The target was a bacterial restriction endonuclease type IV Mrr domain-containing protein.

Target sequence: MLKAIEEKLGLRFVEGAKLPGIEVRPDGIDPEKQVVVEAYAHIGKLKGAQNHKVKADLLKLAYIEKKLGVGWRKIMCFGSSEAAAFLQGKSWAAEAARVFSIEVHVEPLSSEQSQSVKAAQKRQRMVNEA

Starting minibinder sequence: SEEEAKRERAKIQRMLAELSRLFAEALRLLLEYKKTGDDRAARQLERVLMKHAKLIREAGKREAALQ

The predicted pose of the binder on its target:
């Protein structure tokens, strides 16, 4: 998913980028273009803890921008439009994304990536059931 | 059993309520940090975000176990 975002937006994410005074780490950061990205590959509607994951990502992006300075783009990227809908409606999280000027992007997963993600989600349930 | 599942759902609901409280705390600290630039608020915010992330993982694990 991060590679797809890099290609589509012309970004280059730097692994191990040092963020002085910041212990939280974004999923992707391009210092040259001043872009910070959080990505969430979940397939399907968000609920429960998944909603809170997205809310945490929003605050994380806003916090990182405050540390890095003005001019940084903040992107929350989803692997499915159903998940992204959480930030596109009337929820408090959707309003927060707008107020913080966080861009919402959908980078649809390939069939193979989607099957991998769905298998990982199913494996987590099956492991807990055994 | 059905009774065990009900107790587990109740525990998950309490965890989600705590996540909501932590989110509100984190938002308050973020707004304070944006307004004041106070590094104390930034350090407190990072601690709350880490606690929030840990609880998200625990709640997600328990939710997956019920499905």
């Amino acid at each position: 998913m991060l590679k797809a975002i890099e290609e589509k937006l012309g970004l280059r994410f730097v692994e191990g980028a040092k963020l002085p005074g910041i212990e939280v780490r974004p999923d992707g950061i391009d210092p040259e273009k001043q872009v910070v990205v959080e990505a969430y590959a979940h397939i399907g509607k968000l609920k429960g803890a998944q909603n809170h994951k997205v809310k945490a990502d929003l605050l994380k992006l806003a916090y990182i921008e405050k540390k890095l300075g003005v001019g940084w783009r903040k992107i929350m990227c989803f692997g499915s439009s159903e998940a992204a809908a959480f930030l596109q409606g009337k929820s408090w999280a959707a309003e927060a994304a707008r107020v913080f000027s966080i861009e919402v992007h959908v980078e649809p997963l390939s069939s193979e990536q989607s099957q991998s993600v769905k298998a990982a989600q199913k494996r987590q349930r099956m492991v807990n059931e055994a | 059993s059905e009774e065990e599942a009900k107790r587990e759902r109740a525990k998950i609901q309490r965890m989600l309520a705590e996540l909501s409280r932590l989110f509100a705390e984190a938002l308050r600290l973020l707004l304070e940090y944006k307004k004041t630039g106070d590094d104390r608020a930034a350090r407190q915010l990072e601690r709350v975000l880490m606690k929030h992330a840990k609880l998200i993982r625990e709640a997600g694990k328990r939710e997956a176990a019920l499905q």

All structures and effects were computed rather than measured, with each outcome resting on how a structure prediction model scored the interface.

## Mutant 1: F23E

The edit F23E replaced an aromatic residue in the binder's first helix that lay against target K55, L59 and W92. The mutant was far superior to the starting design by the score and became the incumbent, the design on which further edits were made. The glutamate kept the K55 contact and hydrogen-bonded to target H52, while binder L27 and L30 took up contact with L59 and binder L16 reached target A49. A polar group probably suited the neighbourhood of H52 and K55 better than a phenyl ring.

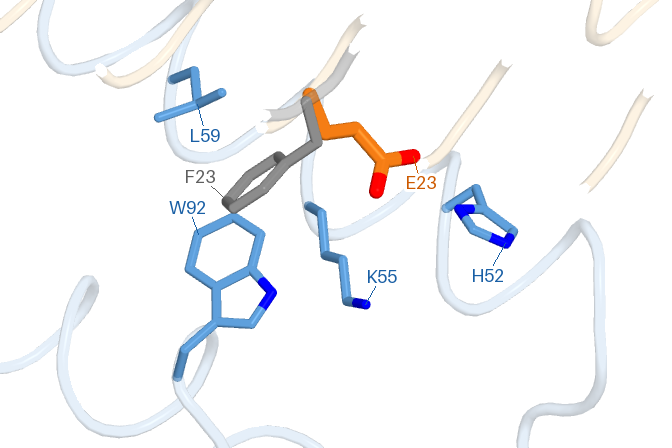
F23E beside target H52, K55, L59 and W92, with the old side chain in gray, the new one in orange and target residues in blue. In every panel, a dashed line is a polar contact in that particular model; the text follows the consensus of the predictions, so the two can differ.

## Mutant 2: L27F/L30R/E46W

Binder L27 touched target L59, and L30 sat among target L59, A62, Y63 and F100. In the second helix, E46 hydrogen-bonded to target Y63 and the backbone of target E23. Changing all three in L27F/L30R/E46W made binding far less likely, by the model. No reliable pose emerged, and although a charge in a hydrophobic patch and the removal of a hydrogen-bonding carboxylate were plausible causes, neither was isolated.

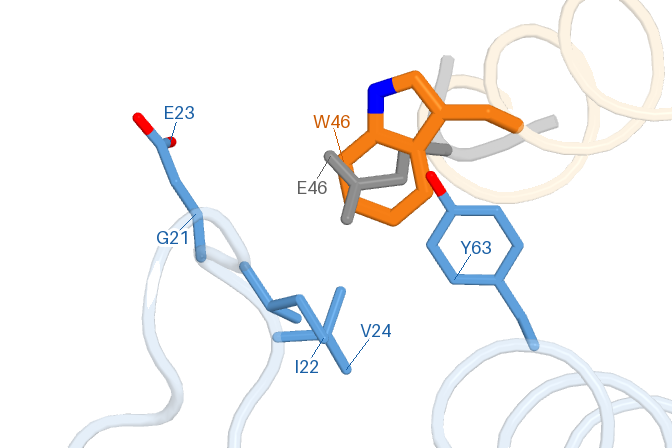
E46W with target G21, I22, E23, V24 and Y63.

## Mutant 3: L19M/E23D/Q67R

L19M/E23D/Q67R altered two binder residues that met target H52, L19 and E23, along with the terminal Q67, which had no stable partner. The combination was predicted to be very harmful. The binder could not be placed with confidence; the shorter aspartate may have fallen short of H52, but the other edits could also have contributed.

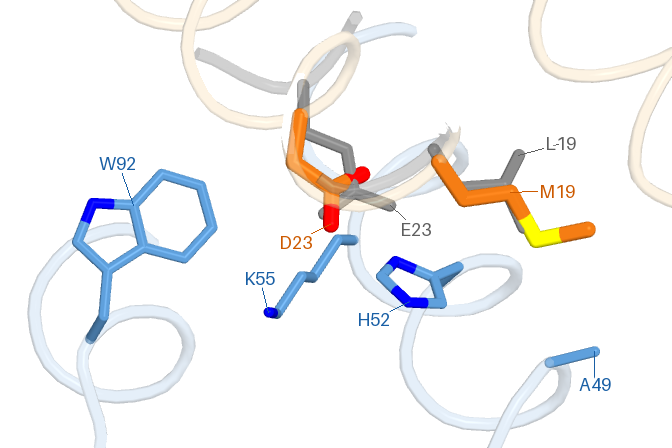
E23D and L19M near target A49, H52, K55 and W92.

## Mutant 4: M50Y

In the second helix, M50Y replaced a methionine that rested on target E23. By the score, this mutant was far inferior to the incumbent. The tyrosine found no lasting contact, and binder L30, E46 and L49 parted from target L59, I22 and V24, respectively, although binder E23 gained a salt bridge to target K55. The rigid ring perhaps fitted poorly beside the target loop.

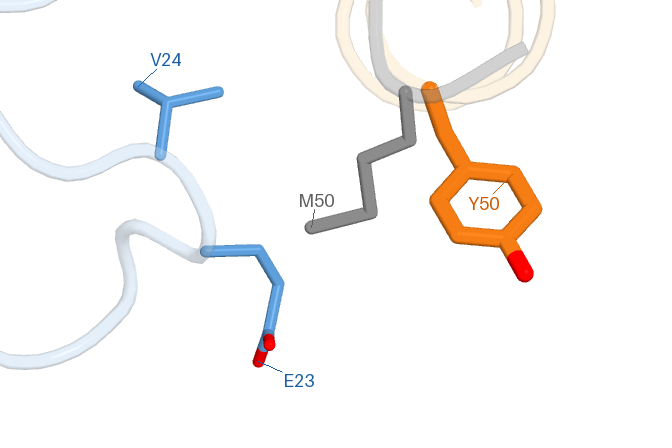
M50Y beside target E23 and V24.

## Mutant 5: D39E

D39E lengthened an acidic residue in the second helix that only grazed target K67. The edit was predicted to stabilize the complex, and the mutant became the incumbent. E39 formed a salt bridge with K67, suggesting that the extra methylene brought an already suitable charge within reach.

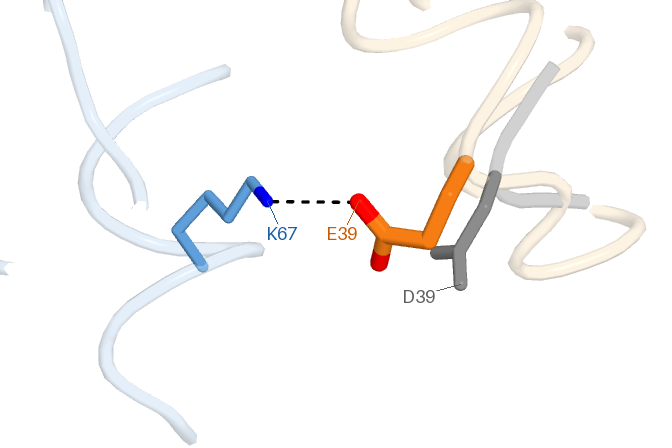
D39E and target K67.

## Mutant 6: L19N

Binder L19 lay against target H52, and L19N exchanged it for a polar residue of similar size. By the model, the mutant was much less likely to bind than the incumbent. It yielded no dependable structure, but an amide was presumably a poor substitute for nonpolar packing on the histidine ring, and asparagine also tends to weaken helices.

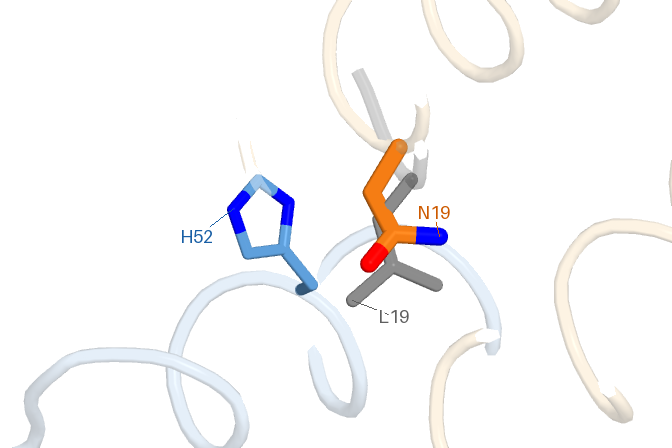
L19N next to target H52.

## Mutant 7: E39Y

E39Y put an aromatic ring in place of the binder glutamate paired with target K67. The edit was predicted to destabilize the complex severely. The pose became uncertain, leaving the loss of the charge pair as a likely but unconfirmed explanation.

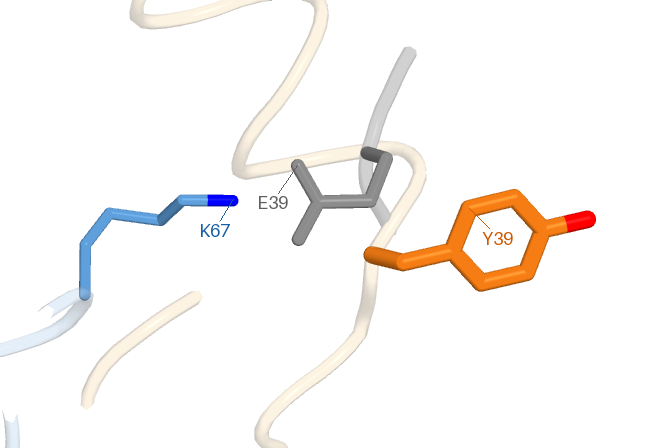
E39Y alongside target K67.

## Mutant 8: L30I/Y33W/E63I

L30I/Y33W/E63I spanned both binder helices. L30 occupied the hydrophobic patch around target A62, Y33 lay along target Y63, K66 and K67, and E63 hydrogen-bonded to the backbone of target A49. The result was far inferior by the score. With no trustworthy pose, the altered shapes at positions 30 and 33 could not be weighed against the removal of a hydrogen-bonding group at 63.

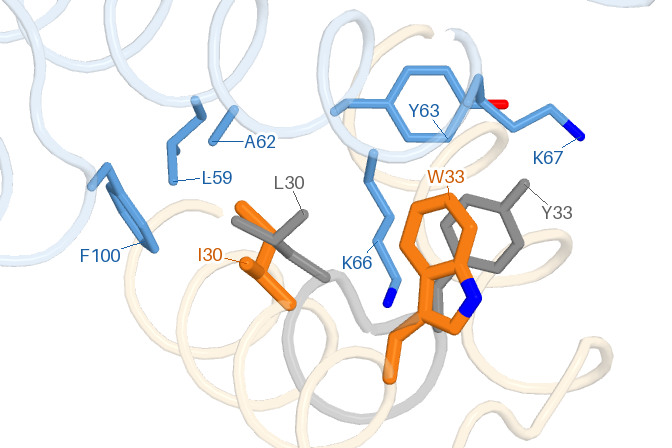
L30I and Y33W among target L59, A62, Y63, K66, K67 and F100.

## Mutant 9: L16M

In the first helix, L16M replaced a leucine that covered target G48 and A49. The edit was predicted to be harmless but of no clear benefit, so the incumbent was retained. Methionine touched the same residues, implying that this surface could accept more than one hydrophobic shape.

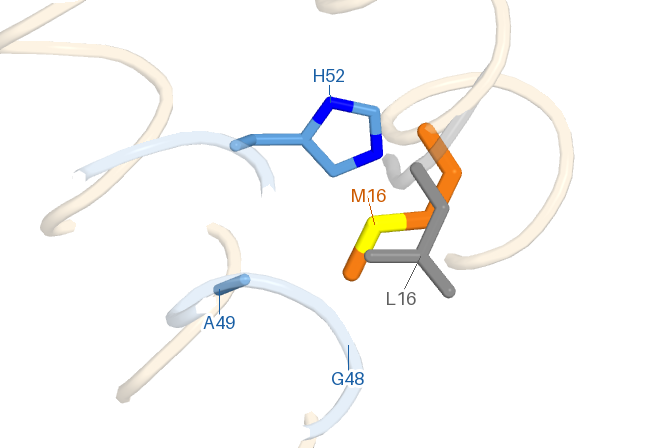
L16M near target G48, A49 and H52.

## Mutant 10: E23V/K34D/E46M

E23V/K34D/E46M removed the binder glutamates that hydrogen-bonded to target H52 (position 23) and to target Y63 and the E23 backbone (position 46). It also reversed the charge of binder K34, which touched target K66. Binding became far less likely, by the model. No pose was secure enough to interpret, though neither nonpolar replacement could have reproduced a carboxylate's hydrogen bonds.

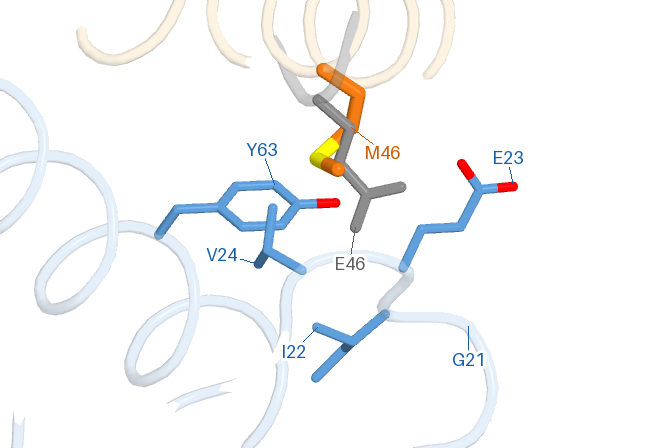
E46M beside target G21, I22, E23, V24 and Y63.

## Mutant 11: Y33R

Y33R substituted arginine for the binder tyrosine lying on target Y63, K66 and K67. It was predicted to be very harmful. The arginine held no consistent contact, and binder L27, K34 and A42 separated from target L59, K66 and Y63, respectively. New contacts elsewhere, including a salt bridge from binder E23 to target K55, did not compensate. Losing the ring and adding positive charge near the lysines probably loosened this end of the interface.

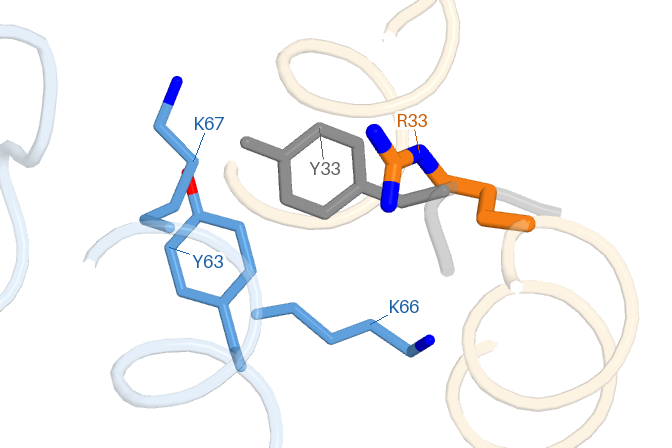
Y33R with target Y63, K66 and K67.

## Mutant 12: E23H

Binder E23, which hydrogen-bonded to target H52 and leaned on K55, became histidine in E23H. By the score, the mutant was greatly inferior. The histidine touched target K55 and L59 but not H52, much like the original phenylalanine, and binder L16, L27 and E46 lost touch with target A49, L59 and V24, respectively. Polarity alone therefore seemed insufficient without glutamate's shape or charge.

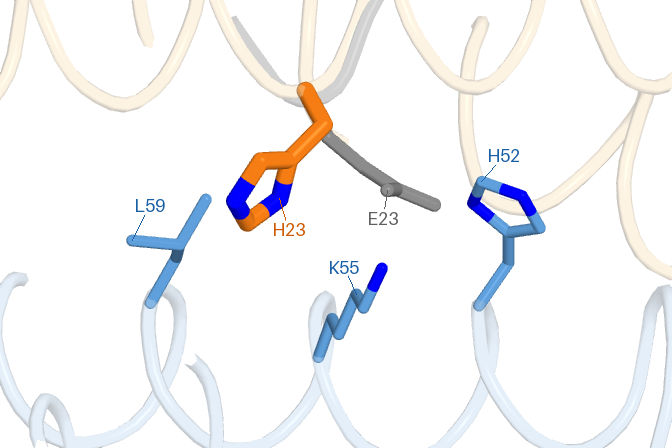
E23H near target H52, K55 and L59.

## Mutant 13: L30A/K61S/E63H

L30A/K61S/E63H truncated binder L30 in the hydrophobic patch, shortened K61, which merely brushed target Q124 and N128, and replaced E63, the partner of the target A49 backbone. Together these edits were predicted to destabilize the complex greatly. The binder's placement was unreliable. Alanine probably left the patch underfilled, although its share of the effect was unknown.

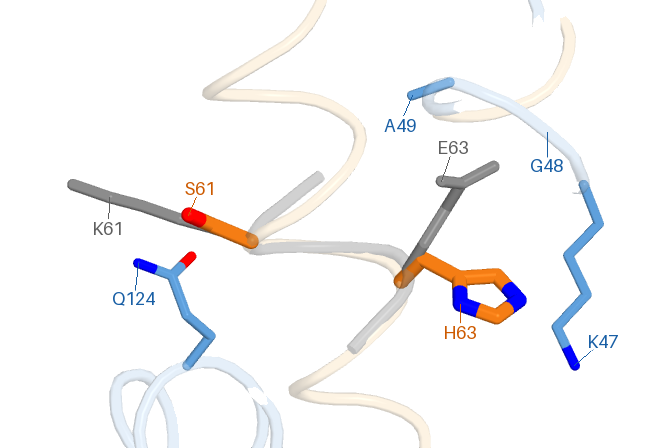
E63H and K61S, overlaid on the incumbent's pose, with target K47, G48, A49 and Q124.

## Mutant 14: L16F/K34L/M50K

Before the edits L16F/K34L/M50K, binder L16 contacted target G48 and A49, K34 met target K66, and M50 lay on target E23 and V24. The mutant was more likely to bind, by the model, and became the incumbent. F16 kept the leucine's contacts and added target H52, L34 touched K66 without a like charge, and K50 gave up V24 but formed a salt bridge with target E23. Any of these changes could have helped, and none was tested alone.

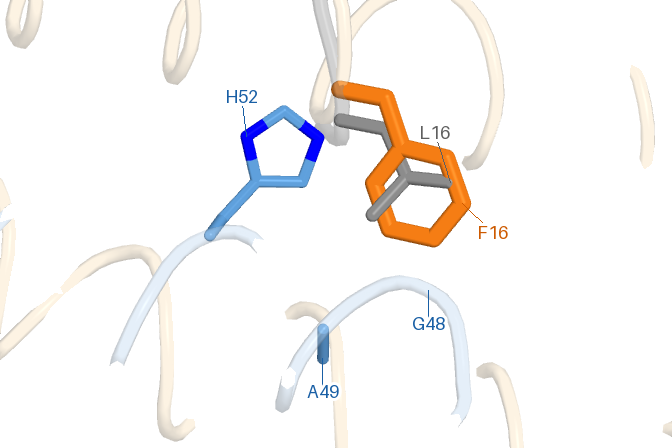
L16F beside target G48, A49 and H52.

## Mutant 15: Y33F

Y33F removed the hydroxyl from the binder ring adjoining target Y63, K66 and K67. The mutant was roughly equivalent by the score, and the incumbent kept its tyrosine. Phenylalanine preserved the same contacts, which, taken with Y33R, suggested that the ring mattered more than the hydroxyl.

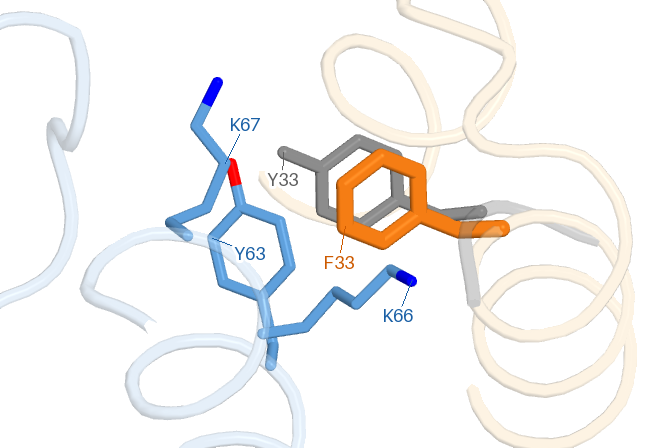
Y33F against target Y63, K66 and K67.

## Mutant 16: E23V

E23V, now made alone, replaced the binder glutamate at target H52 and K55 with a small, branched residue. A large destabilization of the complex was predicted. Valine still touched both and also reached target W92, but the hydrogen bond to H52 was gone. So were binder F16's contact with that histidine and binder E63's bond to target A49. Nonpolar contact apparently could not stand in for the carboxylate.

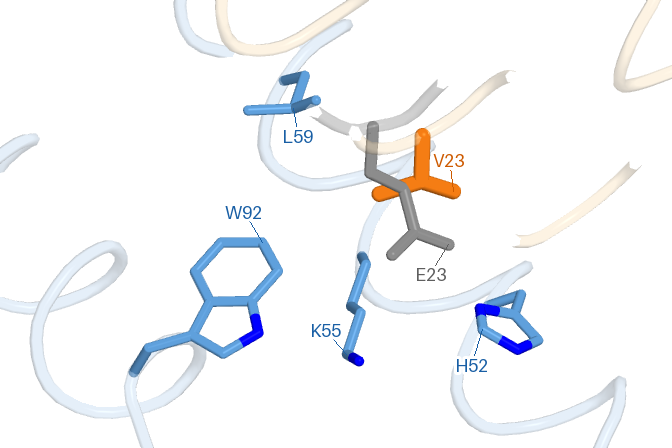
E23V among target H52, K55, L59 and W92.

## Mutant 17: L19A/E23D/K50M

L19A/E23D/K50M shortened binder L19 and E23, both neighbours of target H52, and reverted the lysine paired with target E23. By the model, this mutant was far less likely to bind. A19 and D23 still touched H52, and M50 touched target E23, but the hydrogen bond and salt bridge were absent. Binder F16, I56 and E63 also lost interactions. The result was consistent with a need for glutamate's length at position 23, without isolating it.

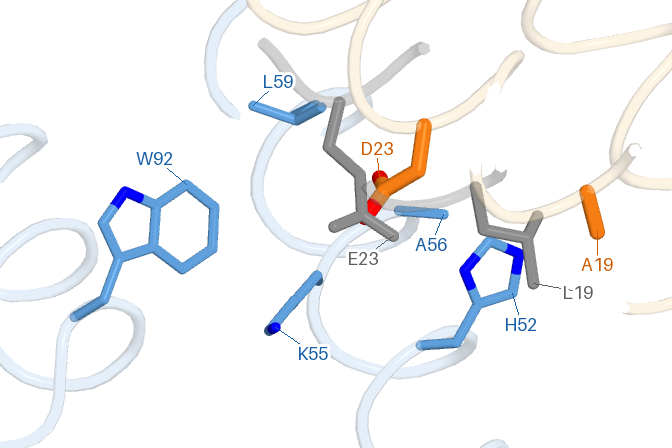
E23D and L19A with target H52, K55, A56, L59 and W92.

## Mutant 18: L27F

L27F enlarged the first-helix leucine that rested against target L59. The edit was predicted to be harmful. The ring kept L59 and reached target W92 and F100, yet the distant hydrogen bond between binder E63 and target A49 disappeared. The added bulk may have shifted the binder, so that broader local contact came at a cost elsewhere.

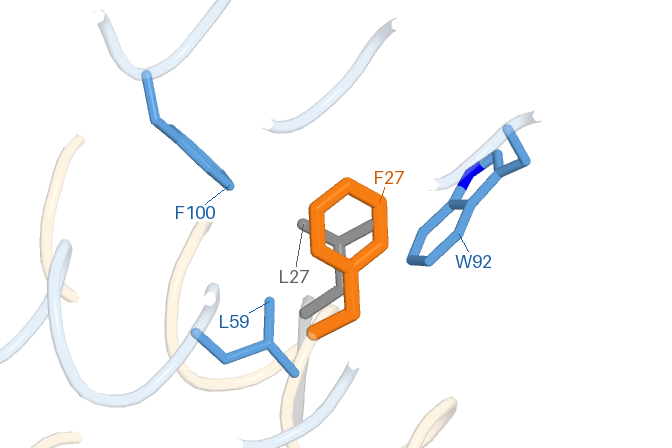
L27F beside target L59, W92 and F100.

## Mutant 19: L19I/L34I/L49V

L19I/L34I/L49V introduced β-branched residues at three binder leucines: L19 on target H52, L34 on K66, and L49 on V24 and K60. The mutant was far inferior to the incumbent by the score. Both isoleucines kept their partners, whereas V49 lost K60 and scarcely reached V24. Binder L30, A42 and E46 also lost contacts, despite a new salt bridge from binder E23 to target K55. Shorter reach at position 49 and the lower helix propensity of β-branched residues were both possible causes.

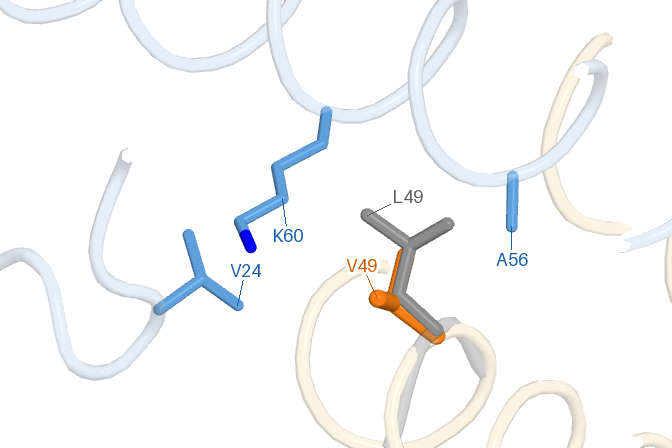
L49V near target V24, A56 and K60.

## The final design and the target's preferences

Mutant 14 was the best of the series. It differed from the starting design by L16F/F23E/K34L/D39E/M50K, was far superior to it by the score, and had a confidently predicted interface.

Final sequence: SEEEAKRERAKIQRMFAELSRLEAEALRLLLEYLKTGDERAARQLERVLKKHAKLIREAGKREAALQ

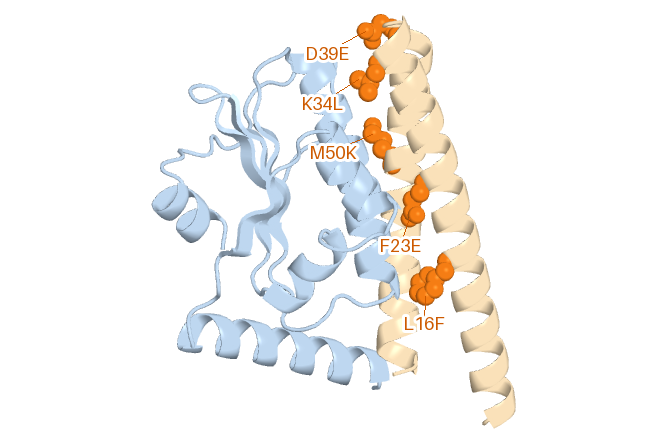
The whole final complex, with the target in pale blue, the binder in pale orange and the side chains that differ from the start as orange spheres.

The predictions favored a hydrophobic binder face over target L59, A62, Y63 and F100, with leucines at positions 27 and 30, supported by A42 and L45, and tyrosine or phenylalanine at 33. Leucine was preferred at 19, against target H52, while position 16 accommodated several hydrophobic residues over target G48 and A49.

Around this face, the model favored long, charged side chains. The clearest cases were binder glutamates at 23, for target H52, and at 39, for target K67. The final design also used E46 to hydrogen-bond with target Y63 and the E23 backbone, K50 to pair with target E23, and E63 to reach the target A49 backbone. Support for those three residues, as for binder L30, L34 and L49, came only from combined edits.

The predictions argued against phenylalanine, histidine or valine at binder position 23, asparagine at 19, phenylalanine at 27, arginine at 33, and tyrosine at 39 or 50. Overall, they favored nonpolar residues that fitted without excess bulk, flanked by charged residues long enough to reach their partners.